The target is the broad specificity phosphatase PhoE from Actinomycetes.

Target sequence: MTRLHLVRHGRPRPDDRRAAEWPLDPSDEGVTKLRRSGVLPERGRWFSSPEPKAFATARALTDGALGLVDGLREMTRPARAWLDTAEWAALVRRSMTEPDTPAAPGWESARATTERVVGVVARIRESCPGEEIVLVGHGTAWTLLVAALTGRPPDLEAWERLRLPDHCLLEVGDETARVLASWGSWADRA

Starting minibinder sequence: GTVQRYHDYEKLAEKYSKEEIKEIIKKAVKFTMKLLGVKDIKDVDVKAWITDEGWLVVEIKEKN

Predicted structure:
Amino acid sequence: MTRLHLVRHGRPRPDDRRAAEWPLDPSDEGVTKLRRSGVLPERGRWFSSPEPKAFATARALTDGALGLVDGLREMTRPARAWLDTAEWAALVRRSMTEPDTPAAPGWESARATTERVVGVVARIRESCPGEEIVLVGHGTAWTLLVAALTGRPPDLEAWERLRLPDHCLLEVGDETARVLASWGSWADRA
Amino acid sequence: GTVQRYHDYEKLAEKYSKEEIKEIIKKAVKFTMKLLGVKDIKDVDVKAWITDEGWLVVEIKEKN
């Protein structure tokens, strides 16, 4: 049994780079509020996506050693400059409802994203016997991971309501997992 | 701070020569220095090893 903390990165500061390269917004207070909430373990093993906003979030949450794992990165989704927010959300929703099909040219499929993230998480768990684990990453990747680990369909409503940052706690066994703290529940304690 | 970059060693060894893996390590160090905001290699300590679980770990530790 593993206590697995999933953290969505804090609010990015968009610029002219690709979304994967966007930094964490330095003025955002959300990461500080998450740290103060007390939901994160005092002792644990910390890993992060290498994307700058996730790395910076992890660095703000722990003073300890931080592992970078490429497989924790977000679903690959090349930006399309002419899509509005609603069109973008519709593509993300379709990727989760049609998991074998990339939702647009250049996208990872939800199945490929799930297999990648589940695989690296299994490897991380094997490396941390008896330890709490904190993973700092991304909304779509985490939604797909929770779905795979709990044996349920991806929760699209939870995905749409994810905060920046956000936190979920799972108890993960060999065959199943259960949610110990749902997304957003940390905010009542902050 | 200390940052450790994790790579699947078995997959690397299947695909890359020993010299190519050394180059992957150098790139991992440069990438991590950029994330840390460190410009000079002399300001970090670098170690690399393979864990029993098959991770190639590249550790970058900032000097005080």

All structures and binding outcomes here are computer predictions, reflecting a model's assessment of the interface rather than any measurement.

## Variant 1: L35W/W55I

The double replacement L35W/W55I ranked far lower than the starting sequence. In the parent, L35 on the binder's second helix lay against target P52 and F55, while W55 on its third strand rested on target R123 and hydrogen-bonded to S127. The variant could not be placed reliably on the target. Crowding at position 35 and loss of the indole at 55 are both plausible causes, but the pair did not separate them.

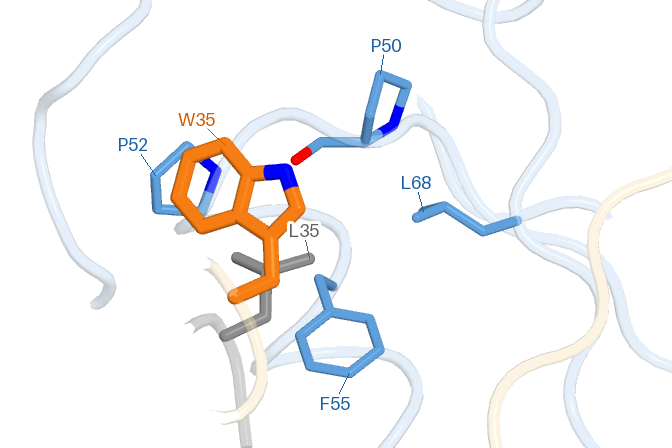
Binder L35W, with the old side chain in gray, the new one in orange, and target P50, P52, F55 and L68 in blue. The close-ups each come from a single predicted structure, whose polar contacts are dashed; the discussion ignores those that don't recur across predictions.

## Variant 2: D8R

D8R was expected to reduce affinity. On the binder's first strand, D8 had formed a salt bridge with target R123. The arginine still touched R123 but brought like charges together, which probably explains the penalty. Elsewhere, binder E53 gained contact with target E126, while binder L36 left target F55 and binder E62 lost its salt bridge to target R59.

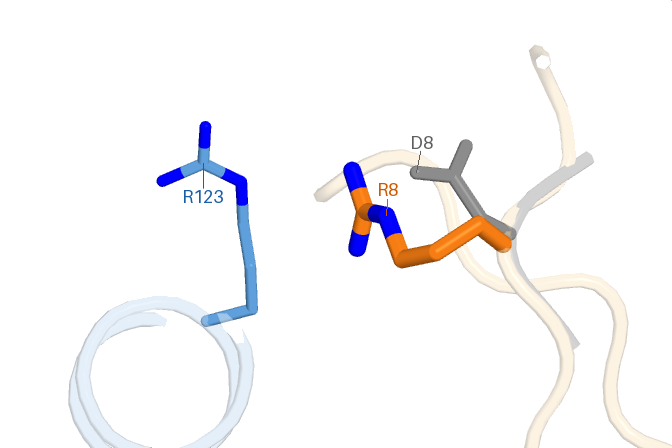
Binder D8R beside target R123.

## Variant 3: T32Y/L36S

The predicted effect of T32Y/L36S was strongly negative. Both positions lie on the binder's second helix. T32 had only grazed target L68, and the tyrosine found no lasting partner. L36 had leaned on target F55, which the short, polar serine hardly reached. Lost hydrophobic cover over that ring is a reasonable explanation, although the tyrosine may have contributed.

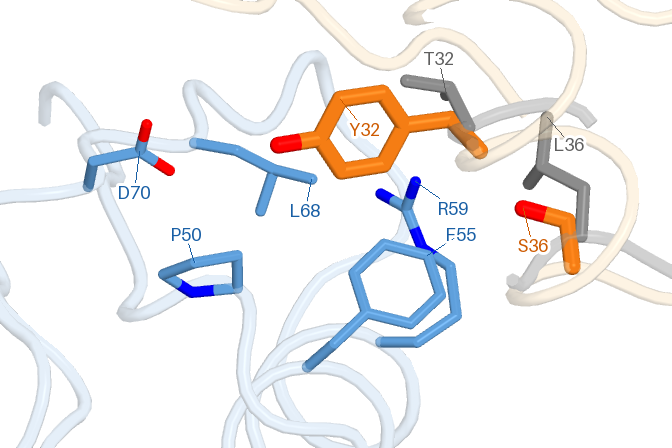
Binder T32Y/L36S with target P50, F55, R59, L68 and D70.

## Variant 4: Q4W

Q4W left the ranking essentially unchanged, so the starting sequence remained the parent. Binder Q4 paired with a target strand through backbone hydrogen bonds to L66 and L68, and tryptophan kept them while adding contact with target A65. Meanwhile, binder T2 lost its contact with A65 and its backbone bond to L66, and binder Y6 lost its hydrogen bond to target R45. The gain and losses may have cancelled.

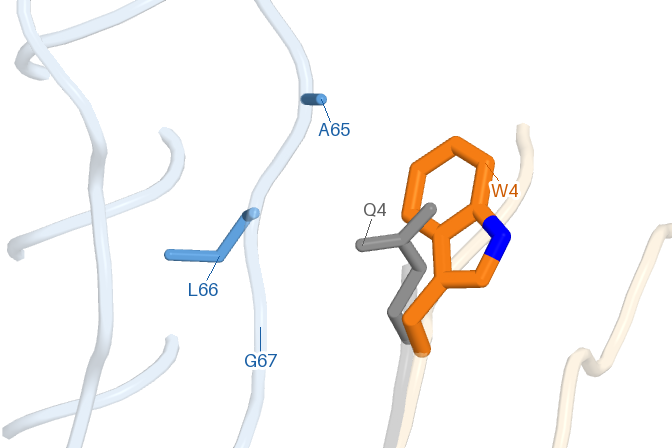
Binder Q4W alongside target A65, L66 and G67.

## Variant 5: F31L/E53V

F31L/E53V was computed to be favorable and became the parent sequence. On the binder's second helix, leucine gave up the contact F31 had made with target P50. In the binder loop, V53 kept the backbone hydrogen bond to target R123 and the contact with S127, and also settled against E126. Removing a carboxylate near that acidic target residue may have helped, but neither replacement was tested alone.

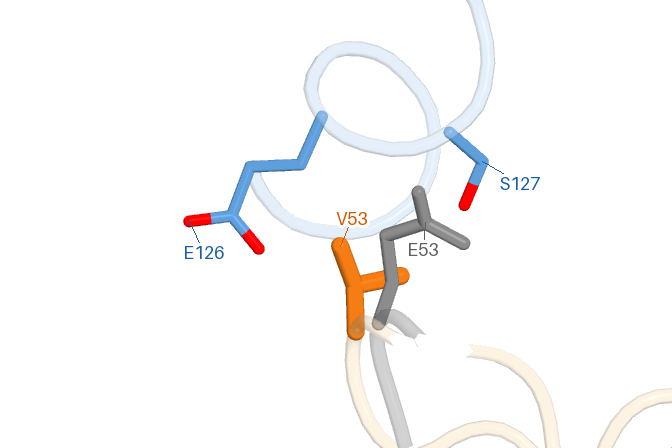
Binder E53V next to target E126 and S127.

## Variant 6: Q4M/L35F

Q4M/L35F was expected to reduce affinity sharply. Methionine preserved the backbone bonds to target L66 and L68. The visible change was at binder position 35, where leucine had touched both target P52 and F55, and phenylalanine reached only F55. A rigid ring may fit this patch less well than a branched aliphatic chain, though a cost from methionine could not be excluded.

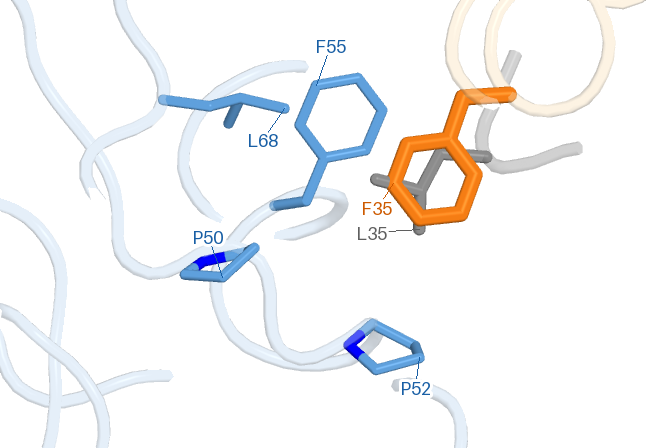
Binder L35F with target P50, P52, F55 and L68.

## Variant 7: V53Y

V53Y ranked higher and was carried forward with F31L. Like valine, the tyrosine made a backbone hydrogen bond to target R123 and lay against E126 and S127, so no new partner explained the gain. The broader ring may simply have covered this part of the target helix more fully.

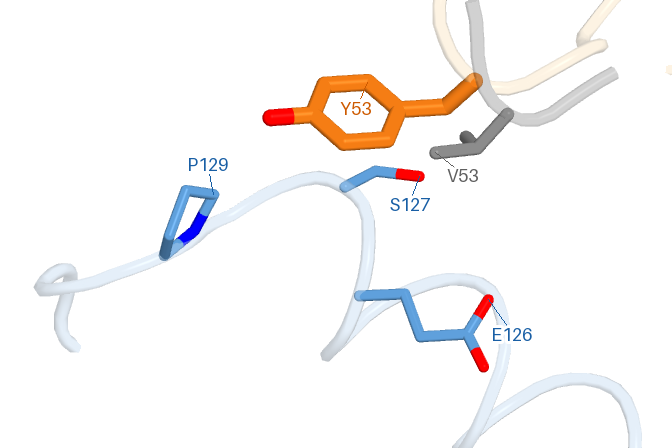
Binder V53Y near target E126, S127 and P129.

## Variant 8: W55Y

W55Y was computed to be highly unfavorable. The binder's tryptophan had spanned target R123 and I124 while hydrogen-bonding to S127. Tyrosine touched R123 and S127 but lost both I124 and the hydrogen bond. An aromatic ring alone was evidently insufficient, perhaps because the site needs the indole's breadth and the placement of its NH.

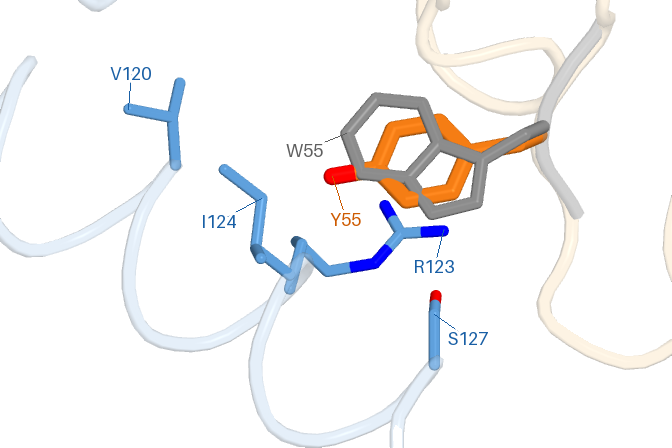
Binder W55Y with target V120, R123, I124 and S127.

## Variant 9: V3M/Q4Y

With V3M/Q4Y, the design ranked far below the parent sequence. Binder V3 had nestled against target F55 and L68, whereas M3 made a backbone bond to target L66. Binder Y4 gave up the strand pairing of Q4 and instead contacted target F55, R59 and L66, with a hydrogen bond to R59. Binder T2 lost its hold on target A65 and L66, and binder Y6 its bond to target R45. Together, these changes suggest that the first strand slipped out of register.

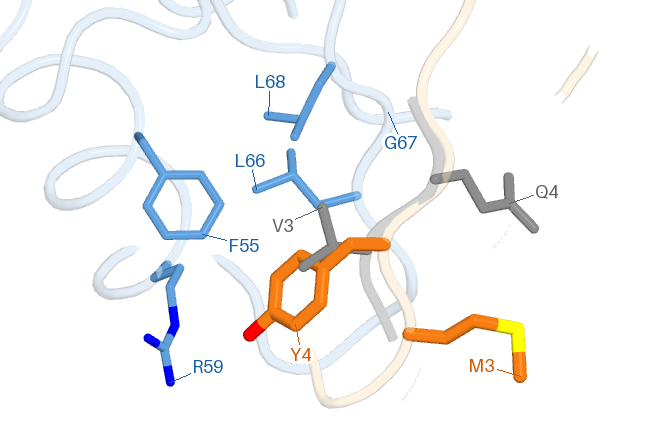
Binder V3M/Q4Y with target F55, R59, L66, G67 and L68.

## Variant 10: Y6W/Y53N

The predicted effect of Y6W/Y53N was negative. At binder position 6, tryptophan retained the backbone bond to target L68 and the contacts with F47 and V69, and it reached S127, but it lost G67 and the hydrogen bond to R45. Binder N53 exchanged the ring's packing against target E126 and S127 for a hydrogen bond to S127. Binder L35 also drew away from target P52. This pair alone could not show which replacement was responsible.

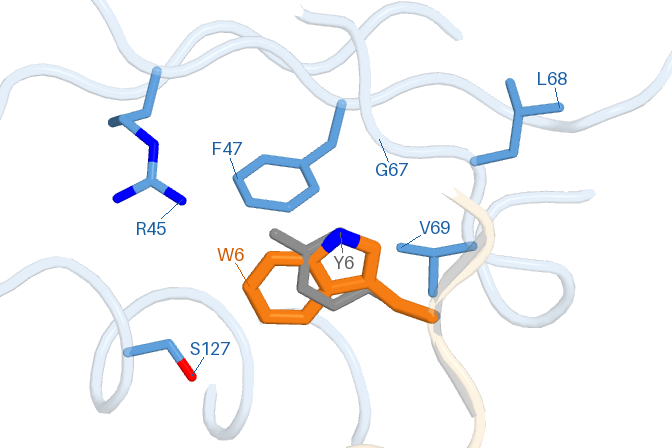
Binder Y6W among target R45, F47, G67, L68, V69 and S127.

## Variant 11: L35M/W55Y

A large reduction in affinity was predicted for L35M/W55Y. Binder M35 kept target F55 and traded P52 for P50 and L68. Binder Y55 touched only target R123, losing I124 and the bond to S127. Binder Y53 and G54 gained hydrogen bonds to target E126 and R123, respectively, while the salt bridge from binder E62 to target R59 disappeared. Since W55Y alone had also ranked far lower, the result said little about methionine.

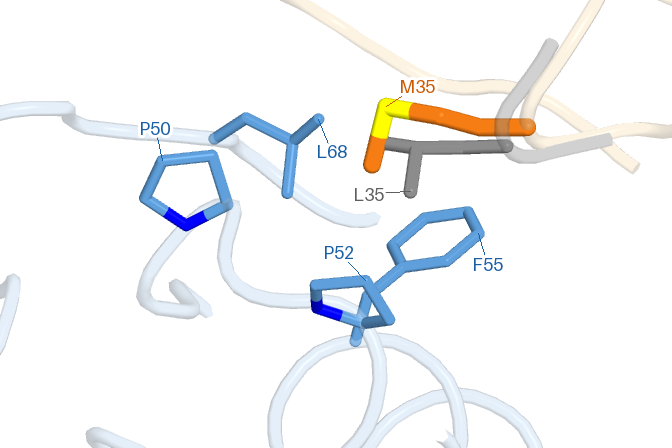
Binder L35M beside target P50, P52, F55 and L68.

## Variant 12: Y53N

On its own, Y53N ranked lower. Asparagine kept the backbone bond to target R123 and added a hydrogen bond to S127, but it no longer lay across E126 and S127. Binder E62 also lost its salt bridge to target R59. Surface coverage thus seemed more valuable here than an extra polar bond, and this replacement could have accounted for the decline of Y6W/Y53N.

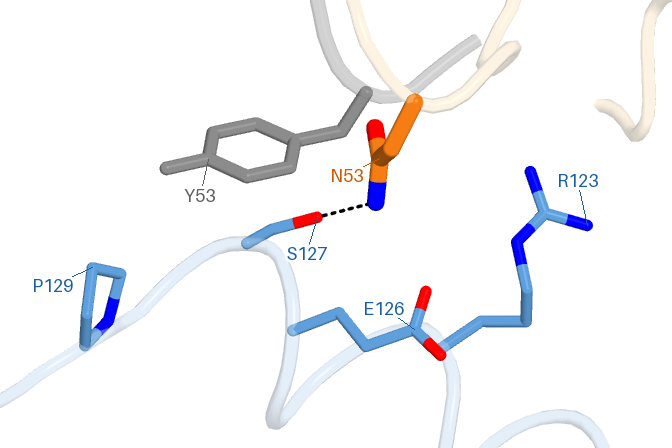
Binder Y53N with target R123, E126, S127 and P129.

## Variant 13: I60V

I60V was computed to be roughly neutral and was not retained. Neither side chain at this position on the binder's third strand made a persistent target contact, consistent with the removal of one carbon having little effect.

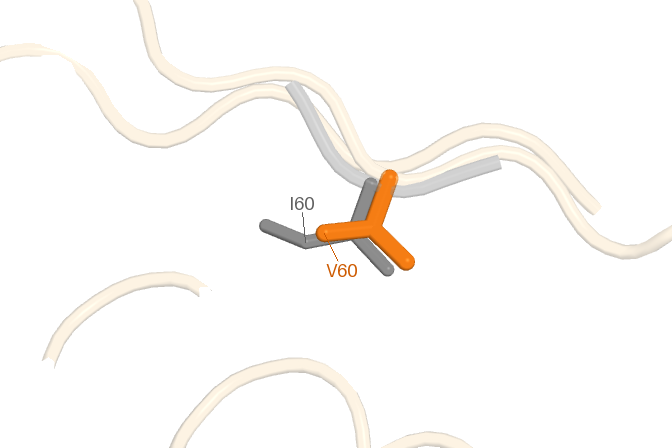
Binder I60V, with no target residue close enough to be drawn.

## Variant 14: Y6A

Y6A ranked much lower than the parent sequence. The binder's tyrosine had covered target F47, G67 and V69, hydrogen-bonded to R45, and paired through its backbone with L68. With alanine, no dependable binding arrangement emerged. A methyl group cannot cover that surface, which suggests that the ring helped anchor the first strand.

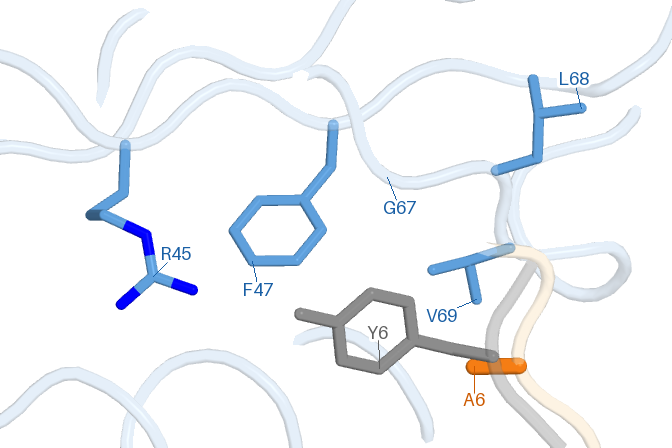
Binder Y6A with target R45, F47, G67, L68 and V69.

## Variant 15: Y6N

Y6N was expected to reduce affinity greatly. Asparagine maintained the backbone pairing with target L68 and added another hydrogen bond to that residue's backbone. However, the contacts with target F47, G67, V69 and R45 were gone, and binder T2 lost contact with target A65. A small polar group apparently could not substitute for the ring.

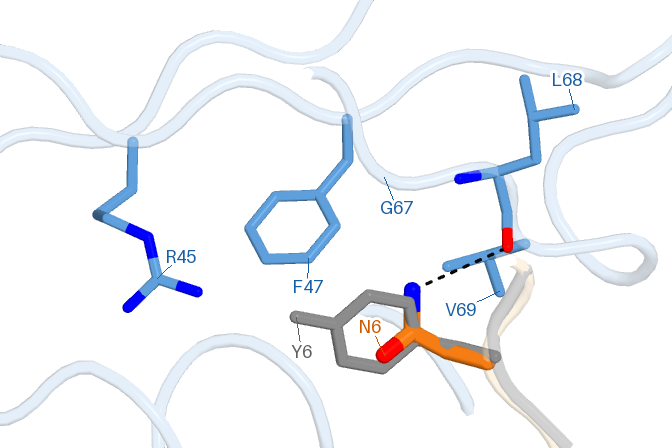
Binder Y6N near target R45, F47, G67, L68 and V69.

## Variant 16: Q4R/Y6F

Q4R/Y6F ranked about level with the parent sequence, which was kept. Binder R4 preserved the backbone bonds to target L66 and L68. Binder F6 retained the tyrosine's contacts with target F47, G67, V69 and L68, losing only the hydrogen bond to R45. Unless arginine masked a cost, the ring mattered much more than the hydroxyl.

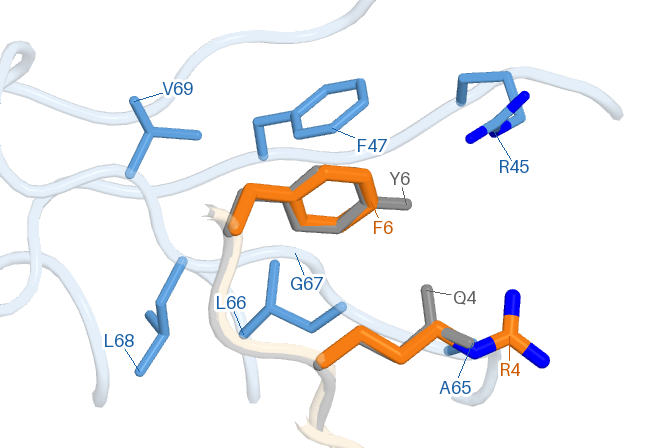
Binder Q4R/Y6F with target R45, F47 and the stretch from A65 to V69.

## Variant 17: R5Y

R5Y was expected to enhance affinity and was adopted. On the binder's first strand, R5 had touched target L68 and formed a salt bridge with D70. Tyrosine lay against both and hydrogen-bonded to D70, although neighboring binder Y6 lost contact with target V69. A ring that combines packing with a polar bond may suit this site better than a flexible, charged chain.

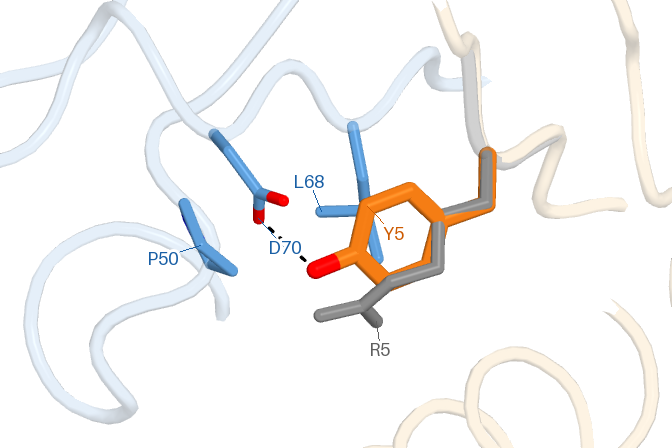
Binder R5Y beside target P50, L68 and D70.

## The final design and what the predictions favor

The best design came from variant 17. It carried F31L/E53Y together with R5Y and ranked far higher than the start, with a confidently predicted interface.

Final sequence: GTVQYYHDYEKLAEKYSKEEIKEIIKKAVKLTMKLLGVKDIKDVDVKAWITDYGWLVVEIKEKN

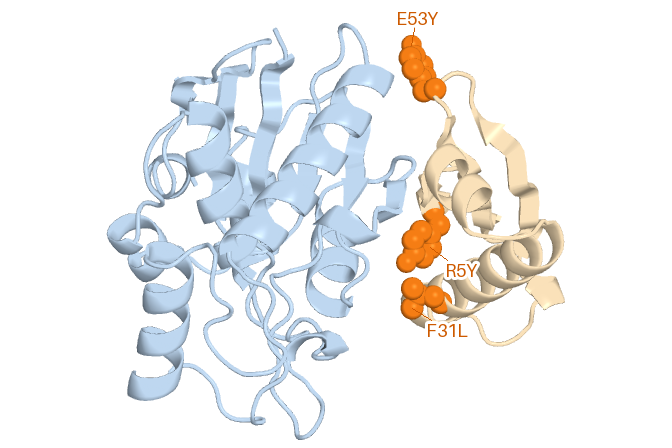
The whole final complex, with the target in pale blue, the binder in pale orange, and side chains that differ from the start as orange spheres.

The predictions favor a binder whose first strand pairs with target L66 and L68 through the backbones of positions 2, 4 and 6. Along that strand, they support a compact valine at 3 against target F55 and L68, tyrosine at 5 against target L68 and D70, and an acidic residue at 8 facing target R123. Binder position 6 appears to need an aromatic ring over target F47 and G67, with tyrosine or probably phenylalanine serving. Position 4 tolerated tryptophan and, alongside Y6F, arginine, without benefit.

Against the target helix bearing R123 to S127, the favored binder residues are tryptophan at 55 and tyrosine at 53. Around target P52 and F55, the best design kept leucines at binder positions 35 and 36, although alternatives were tested only in pairs. It also kept the salt bridge from binder E62 to target R59, whose contribution was never isolated.

In the binder, the predictions argue against small side chains at 6, positive charge at 8, asparagine at 53 and tyrosine at 55. More tentatively, they disfavor aromatic bulk at 35, serine at 36 and replacements that shift the first strand's register.